# Substitutions in a minibinder against Anolis RecQ mediated genome instability 2

The target is RecQ mediated genome instability 2 from Anolis.

Target sequence: MAQGAPRPSPSSSTSPPPVKVLASQLRRCCRRDPVDGWLLDRAEFGRRALAVPVVWMQGKVLSVEAGPGGGAVRLRDGSGCFVAEGAGGVPKGRPCLHAGKYVMVLGLVRSCGPGEPTLRALKLTDLSGNPLNEASWEAEVEELHRRVLP

Starting minibinder sequence: NISDEELKAEIRKLAEEQIEELGIKNIRYYKYFIYSGVMTELKIAGLVKSEEDYEKAKKLFEEVIEELEKEQ

Modelled complex:
Amino acid sequence: MAQGAPRPSPSSSTSPPPVKVLASQLRRCCRRDPVDGWLLDRAEFGRRALAVPVVWMQGKVLSVEAGPGGGAVRLRDGSGCFVAEGAGGVPKGRPCLHAGKYVMVLGLVRSCGPGEPTLRALKLTDLSGNPLNEASWEAEVEELHRRVLP
Amino acid sequence: NISDEELKAEIRKLAEEQIEELGIKNIRYYKYFIYSGVMTELKIAGLVKSEEDYEKAKKLFEEVIEELEKEQ
């Protein structure tokens, strides 16, 4: 039994949507006490800190490590590196598991720093077929935090 | 070559699919996530390949979301 079933929880329609972040932003998150969770500092955008339990990240695959529980994939965006754990176990994720692919990762934040931020992968999507995905990413993240999220 | 009307219809279809799949009840709260998913699918499908395509799709998406919000 490699993985347990997720526990029943409140409807996902009541939880916050995944937040687009760069690796450097996630690396600067802090853990909030007493409620476990990660709080993204957004002062550079003039915004209040934001809880980020689930994130939308994108990056180029640097390396893939096979292993029990789905292994891990190390990725790089324009700001830094991050790790997606369990990537081999994600449905339809295997086409993404090659160095050089440009990949979207939806993931649960596992750790933020001082090392490379780490996610538990929930979804992977291969974005390599259209170079606009990579070219527009940093602007998409900045627009989200500066103009869209309160 | 796809017309604006055809592109808008595809955007609406993708948005509706995402809303249904995820059980989204508050479209305004999830707007940025719906937008992100739709644009990603358009880029995968080759319907957004340039800055001009991007701006057109963004404008049409705003129209679609307003229509969907009014229908709730």

All structures and binding effects described here are computed predictions, not experimental measurements.

## Round 1: Tyr32Leu and Lys56Arg

With Tyr32Leu and Lys56Arg, the minibinder is a far poorer predicted binder, and the starting sequence remains the working design. Binder Tyr32, on the second helix, hydrogen-bonds to the backbone of target Pro17 and Pro18 and lies against Pro17, Leu144, Val148 and Leu149. The variant cannot be placed reliably. Since binder Lys56 has no lasting contact to lose, the missing ring at 32 is the likelier cause.

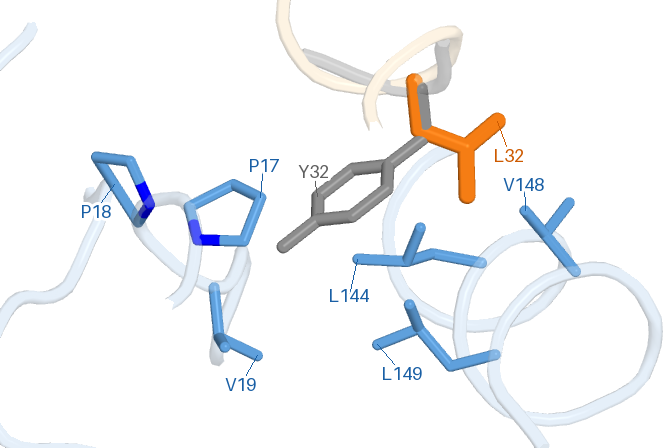
Tyr32Leu overlaid on the earlier pose near target Pro17, Pro18 and Leu144, with the old side chain gray, the new one orange and target residues blue. Dashes in these pictures mark polar contacts in a single prediction; the text counts only contacts that most of the models share.

## Round 2: Tyr29Leu, Tyr32Asn, Phe33Asn and Ser50Leu

Tyr29Leu, Tyr32Asn, Phe33Asn and Ser50Leu together are strongly disfavored by the calculation, which finds no dependable binding mode. Binder Tyr29 rests on target Pro16 and Pro17, and binder Phe33 on Pro18 and Trp56, while binder Ser50 only grazes target Leu132. Aromatic faces stack well against proline, so removing the rings at 29, 32 and 33 plausibly releases the target's proline-rich loop.

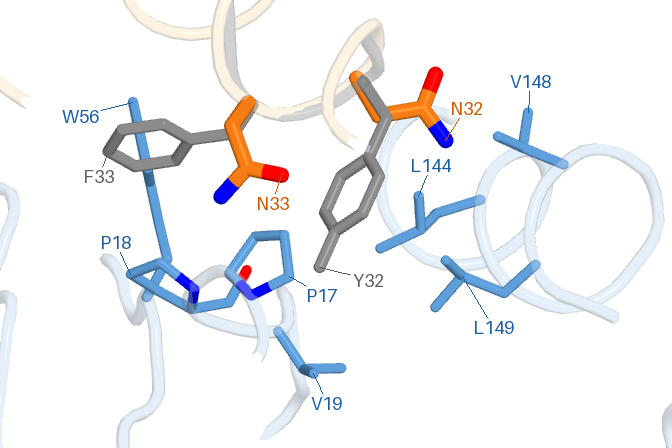
Tyr32Asn and Phe33Asn overlaid on the earlier pose, with target Pro17, Pro18, Trp56 and Leu144.

## Round 3: Phe33Leu and Ser50Ile

The pair Phe33Leu and Ser50Ile is expected to reduce affinity sharply, and the variant's placement is uncertain. Leucine is hydrophobic but lacks the flat face that binder Phe33 offers to target Pro18 and Trp56. That may explain the loss, although a branched isoleucine in the binder's loop could also contribute.

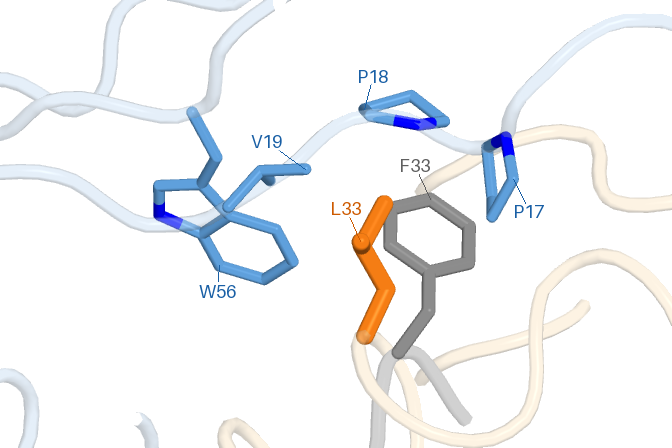
Phe33Leu beside target Pro17, Pro18 and Trp56.

## Round 4: Tyr35Arg and Glu55Gln

Combining Tyr35Arg with Glu55Gln gives a better predicted binder, which becomes the working design. Neither original residue engages the target consistently, nor does the new Gln55 on the third helix. Arg35, on the second, just reaches target Glu143 and Val148. Both substitutions make the binder less negative, which may suit the target's acidic Glu140 and Glu143, but such light contact does not establish a cause.

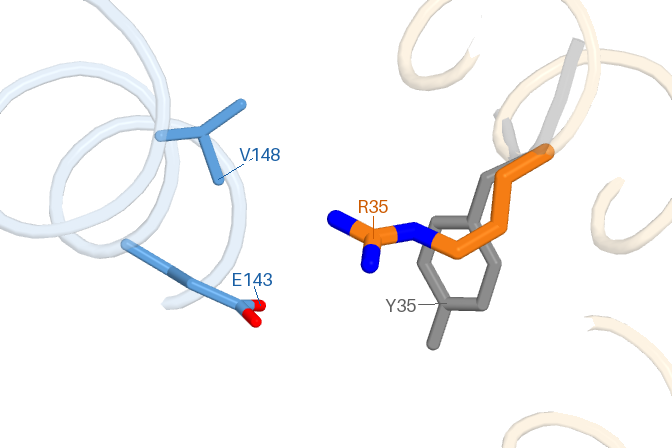
Tyr35Arg with target Glu143 and Val148.

## Round 5: Tyr30His and Ile44Trp

Tyr30His with Ile44Trp is predicted to destabilize the complex severely, leaving no trustworthy arrangement. In the working design, binder Tyr30 hydrogen-bonds to the backbone of target Ser15 and leans on Pro17, and binder Ile44 meets target Leu127. Histidine may cover too little of the proline-rich loop, or tryptophan may crowd Leu127; the two effects cannot be separated.

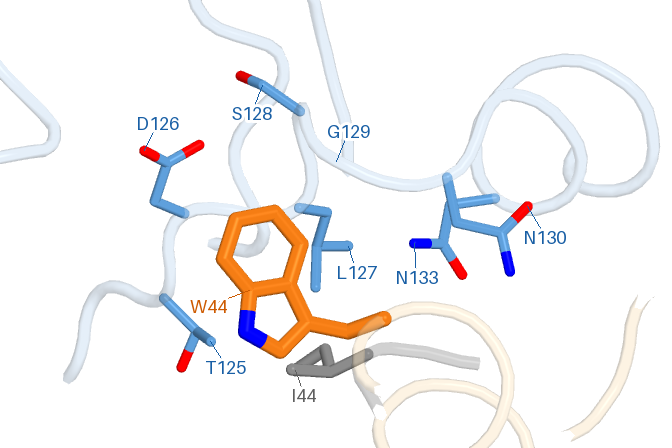
Ile44Trp among target Thr125, Leu127, Asn130 and Asn133.

## Round 6: Tyr32Asp

The calculation heavily disfavors Tyr32Asp. Aspartate keeps none of the tyrosine's contacts with the target's prolines or with Leu144, Val148 and Leu149. Binder Lys58 also loses its salt bridge to target Glu143, and a new one between binder Glu21 and target Lys123 does not compensate. A short, charged side chain appears ill suited to this nonpolar patch.

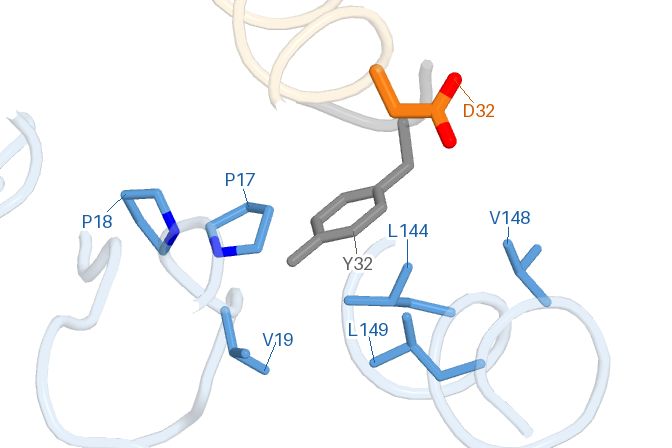
Tyr32Asp with target Pro17, Pro18, Leu144, Val148 and Leu149.

## Round 7: Tyr29Asn, Arg35Glu, Lys43Leu and Lys58Met

A much poorer predicted binder results from Tyr29Asn, Arg35Glu, Lys43Leu and Lys58Met, with no reliable position on the target. Binder Lys43 normally runs along target Asn130, Leu132 and Asn133, hydrogen-bonds to Ser136 and pairs with Glu140. The variant gives up that salt bridge and the one from Lys58, puts an acid near target Glu143, and removes the ring at 29. These losses may well add up.

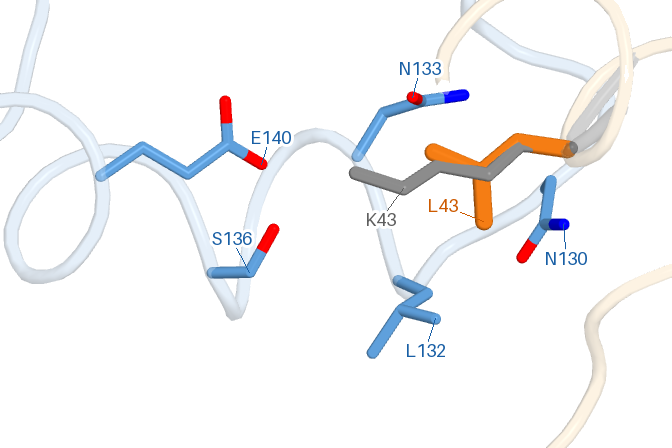
Lys43Leu overlaid on the earlier pose, with target Asn130, Leu132, Ser136 and Glu140.

## Round 8: Tyr30Trp

Tyr30Trp is expected to enhance affinity and joins the working design. The tyrosine's hydrogen bond to the backbone of target Ser15 disappears, but the indole spreads over Ser12 and Pro16 as well as Pro17. Broad contact with this loop seems to be worth more than that hydrogen bond.

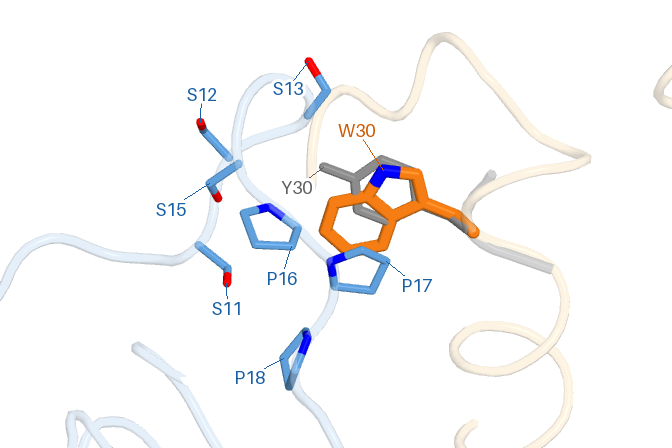
Tyr30Trp alongside target Ser12, Ser15, Pro16 and Pro17.

## Round 9: Leu22Arg, Lys25Leu, Ser36Tyr and Lys49Phe

Leu22Arg, Lys25Leu, Ser36Tyr and Lys49Phe are predicted to destabilize the complex greatly, and no convincing model of it emerges. Binder residues 22, 25 and 49 touch the target lightly at most. Binder Ser36, however, hydrogen-bonds to target Lys20 and sits against Trp56. Tyrosine may be too bulky there, though it is not tested alone.

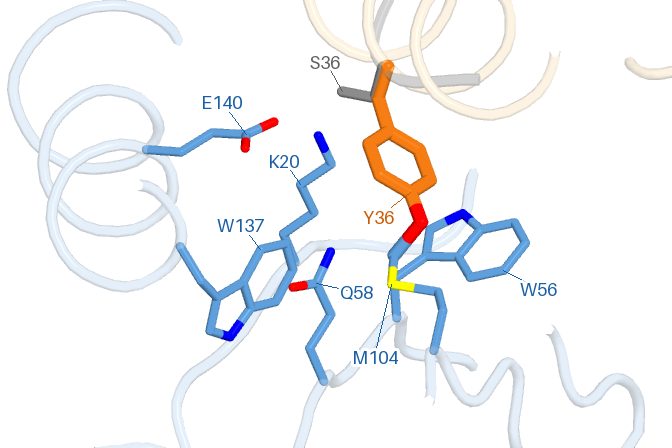
Ser36Tyr surrounded by target Lys20, Trp56, Met104 and Glu140.

## Round 10: Lys25Asn, Arg35Gln, Lys43Pro and Lys58Tyr

Predicted affinity falls steeply with Lys25Asn, Arg35Gln, Lys43Pro and Lys58Tyr, and the binding mode becomes uncertain. Every substitution removes a positive charge, including the partner of target Glu140. Proline also tends to distort helices, so at binder position 43 it could disturb the backbone hydrogen bond to target Asn130.

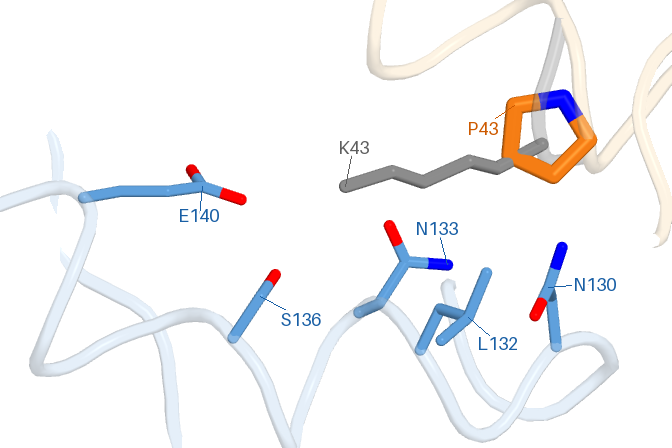
Lys43Pro overlaid on the earlier pose, with target Asn130, Leu132, Asn133 and Glu140.

## Round 11: Tyr29Trp, Phe33Ala, Ser50Ile and Lys58Ala

The set Tyr29Trp, Phe33Ala, Ser50Ile and Lys58Ala is strongly disfavored and cannot be modelled on the target with confidence. Alanine is too small to replace binder Phe33 against target Pro18 and Trp56, making it the natural suspect. Yet Ser50Ile is present here as in round 3, so the evidence remains indirect.

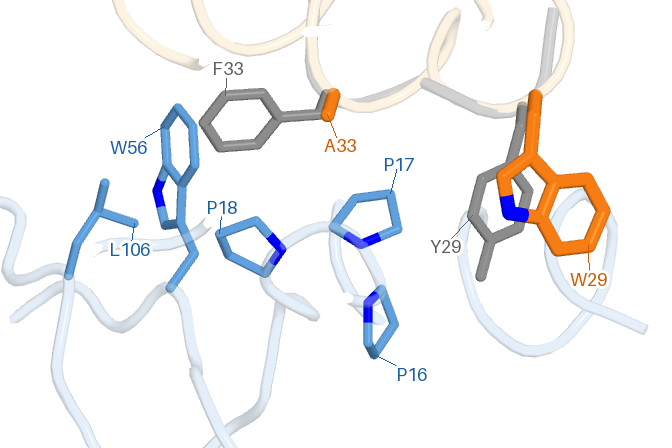
Tyr29Trp and Phe33Ala overlaid on the earlier pose, with target Pro17, Pro18 and Trp56.

## Round 12: Ser36Asp

Ser36Asp makes a poorer predicted binder and is set aside. The serine's hydrogen bond to target Lys20 becomes a salt bridge, and contact with Trp56 persists, but binder Trp30 loses touch with target Ser12. The cost of partly burying a charge may offset the new pairing; the contacts alone do not settle it.

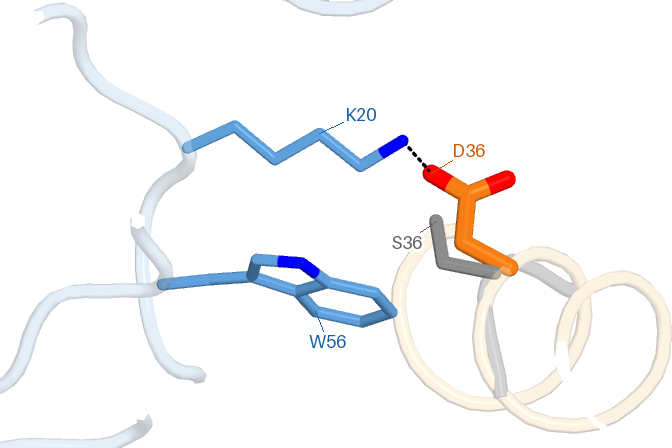
Ser36Asp with target Lys20 and Trp56.

## Round 13: Ile44Leu

The calculation disfavors Ile44Leu. Leucine keeps the contact with target Leu127 and adds Gly129. Elsewhere, binder Lys43 regains its hydrogen bond to target Ser136, and binder Trp30 trades target Ser12 for Pro10. These changes give no clear reason for the decline, though isoleucine's shape may fit better. Ile44 stays.

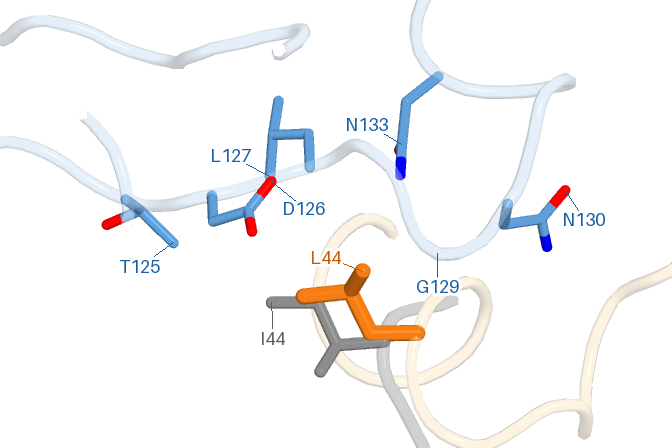
Ile44Leu next to target Leu127, Gly129 and Asn130.

## Round 14: Trp30Val

Trp30Val is expected to reduce affinity greatly. Valine fails to hold target Ser12, Pro16 or Pro17, and the binder shifts position. Binder Arg35 gains a salt bridge to target Glu143, and binder Lys43 a hydrogen bond to Ser136, without making up the loss. Together with round 8, this suggests that position 30 needs a large ring.

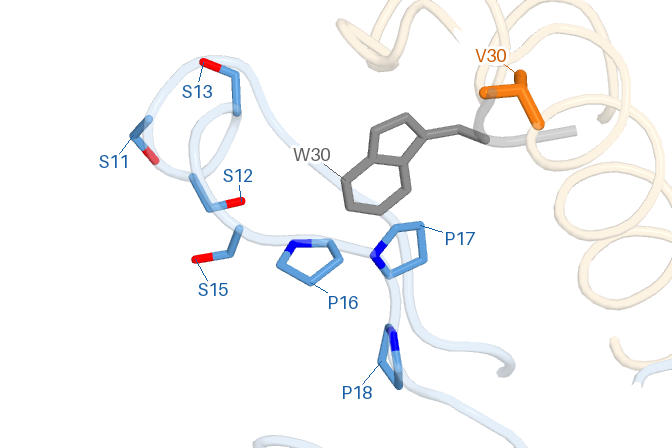
Trp30Val near target Ser12, Pro16 and Pro17.

## Round 15: Tyr29Leu and Lys49Tyr

Tyr29Leu plus Lys49Tyr is predicted to destabilize the complex. Binder Leu29 still meets target Pro17, while Tyr49 in the binder's loop settles against target Asn130, where the lysine only brushed Leu132. Leucine may be a weaker partner for proline than an aromatic ring, but either substitution could be responsible.

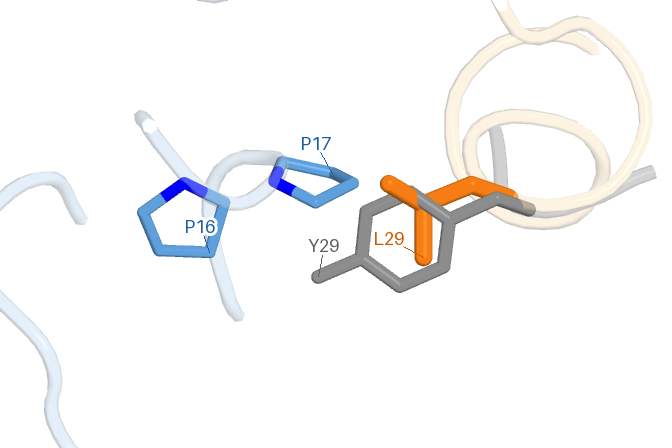
Tyr29Leu with target Pro16 and Pro17.

## Round 16: Lys43Tyr

Lys43Tyr yields a far poorer predicted binder with no well-defined placement. Binder Lys43 extends past target Asn130, Leu132 and Asn133 to pair with Glu140. Tyrosine removes the charge and replaces a slender, flexible chain with a rigid ring, which may not fit along this surface.

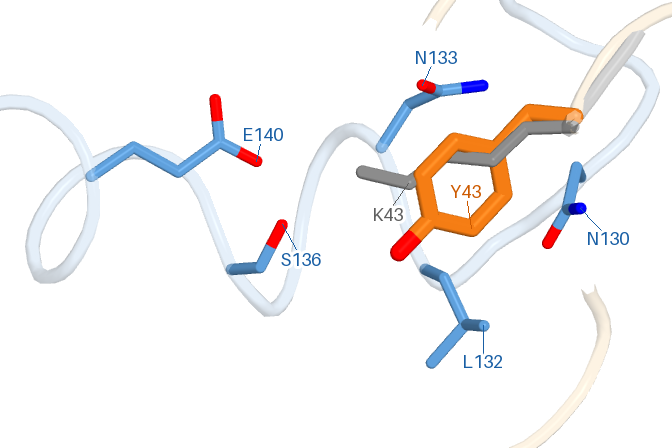
Lys43Tyr overlaid on the earlier pose, with target Asn130, Leu132, Asn133 and Glu140.

## Round 17: Ser36Asp and Gly37Ser

Ser36Asp with Gly37Ser is favored by the calculation, and both enter the working design. As in round 12, binder Asp36 forms a salt bridge with target Lys20 and rests on Trp56, and binder Trp30 leaves target Ser12. The difference must therefore come from Gly37Ser, at least alongside Asp36. Like the glycine, Ser37 only skims target Trp56, so contacts do not explain the gain. Replacing a flexible glycine may steady the binder's helix.

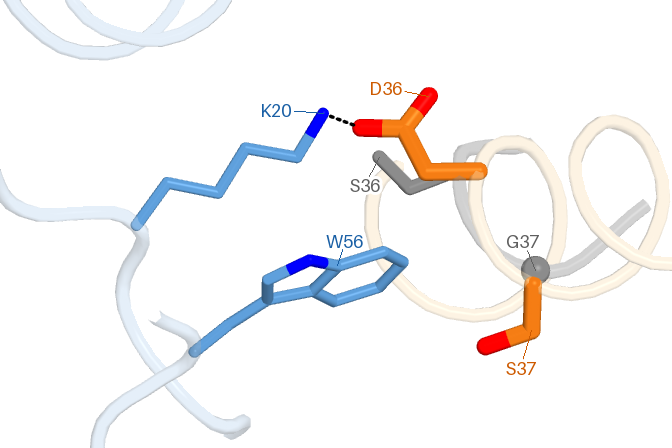
Ser36Asp and Gly37Ser with target Lys20 and Trp56.

## Round 18: Gln18Val, Tyr32His, Lys43Met and Tyr54Met

Gln18Val, Tyr32His, Lys43Met and Tyr54Met are together predicted to stabilize the complex, and all are kept. Binder Val18 gives up a faint contact with target Lys123. His32 loses the tyrosine's backbone hydrogen bonds but keeps a ring against target Leu144 and Leu149. Met43, unbranched like lysine, retains the backbone hydrogen bond to target Asn130 and lies along Leu132 and Asn133. Met54 reaches target Leu132, Ser136 and Glu140, where the tyrosine made no lasting contact.

Although residue 43 no longer pairs with target Glu140, binder Lys58 now does. Binder Arg35 also bridges to target Glu143, and binder Thr40 meets target Trp56. No single substitution can be credited.

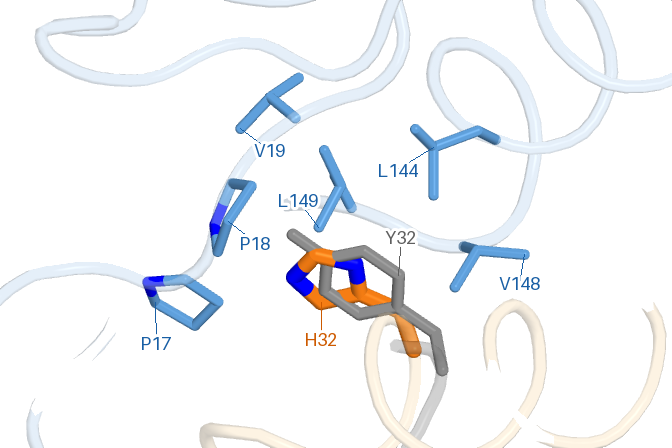
Tyr32His with target Pro17, Pro18, Leu144 and Leu149.

## The final design

The round 18 design is the best overall, a far better predicted binder than the start, with a confidently modelled interface. It carries Gln18Val, Tyr30Trp, Tyr32His, Tyr35Arg, Ser36Asp, Gly37Ser, Lys43Met, Tyr54Met and Glu55Gln.

Final sequence: NISDEELKAEIRKLAEEVIEELGIKNIRYWKHFIRDSVMTELMIAGLVKSEEDMQKAKKLFEEVIEELEKEQ

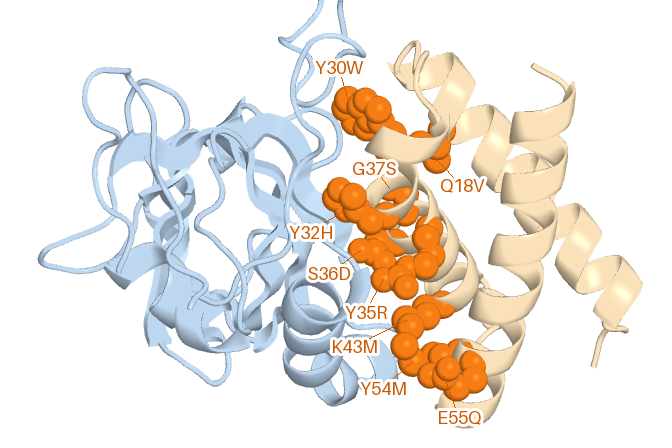
The whole final complex, with the target pale blue, the binder pale orange and side chains that differ from the start as orange spheres.

## What this target wants from a binder

The predictions favor a row of rings on the binder's second helix. Tyr29, Trp30 and Phe33 cover target Pro16 to Pro18, with Phe33 also reaching Trp56 and Leu106. The evidence is clearest for tryptophan at 30. Position 32 accepts tyrosine or, with other changes, histidine against target Leu144 and Leu149.

Near target Leu132, the calculations favor long, flexible side chains: lysine or methionine at binder position 43, and methionine at 54 as part of the last combination. Isoleucine is preferred at 44 against target Leu127, and the backbones of binder residues 43 and 48 hydrogen-bond to target Asn130.

In the best model, binder Arg35 and Lys58 complement the target's acidic Glu140 and Glu143. Binder Asp36 pairs with target Lys20 but also lies near the like charge of Glu140, and it is favored only when accompanied by Ser37.

The predictions argue against valine at 30, aspartate at 32 and tyrosine at 43. Less directly, they disfavor losing the rings at 29 and 33 or adding bulk at 36 and 44. An extra salt bridge does not by itself make a better predicted binder.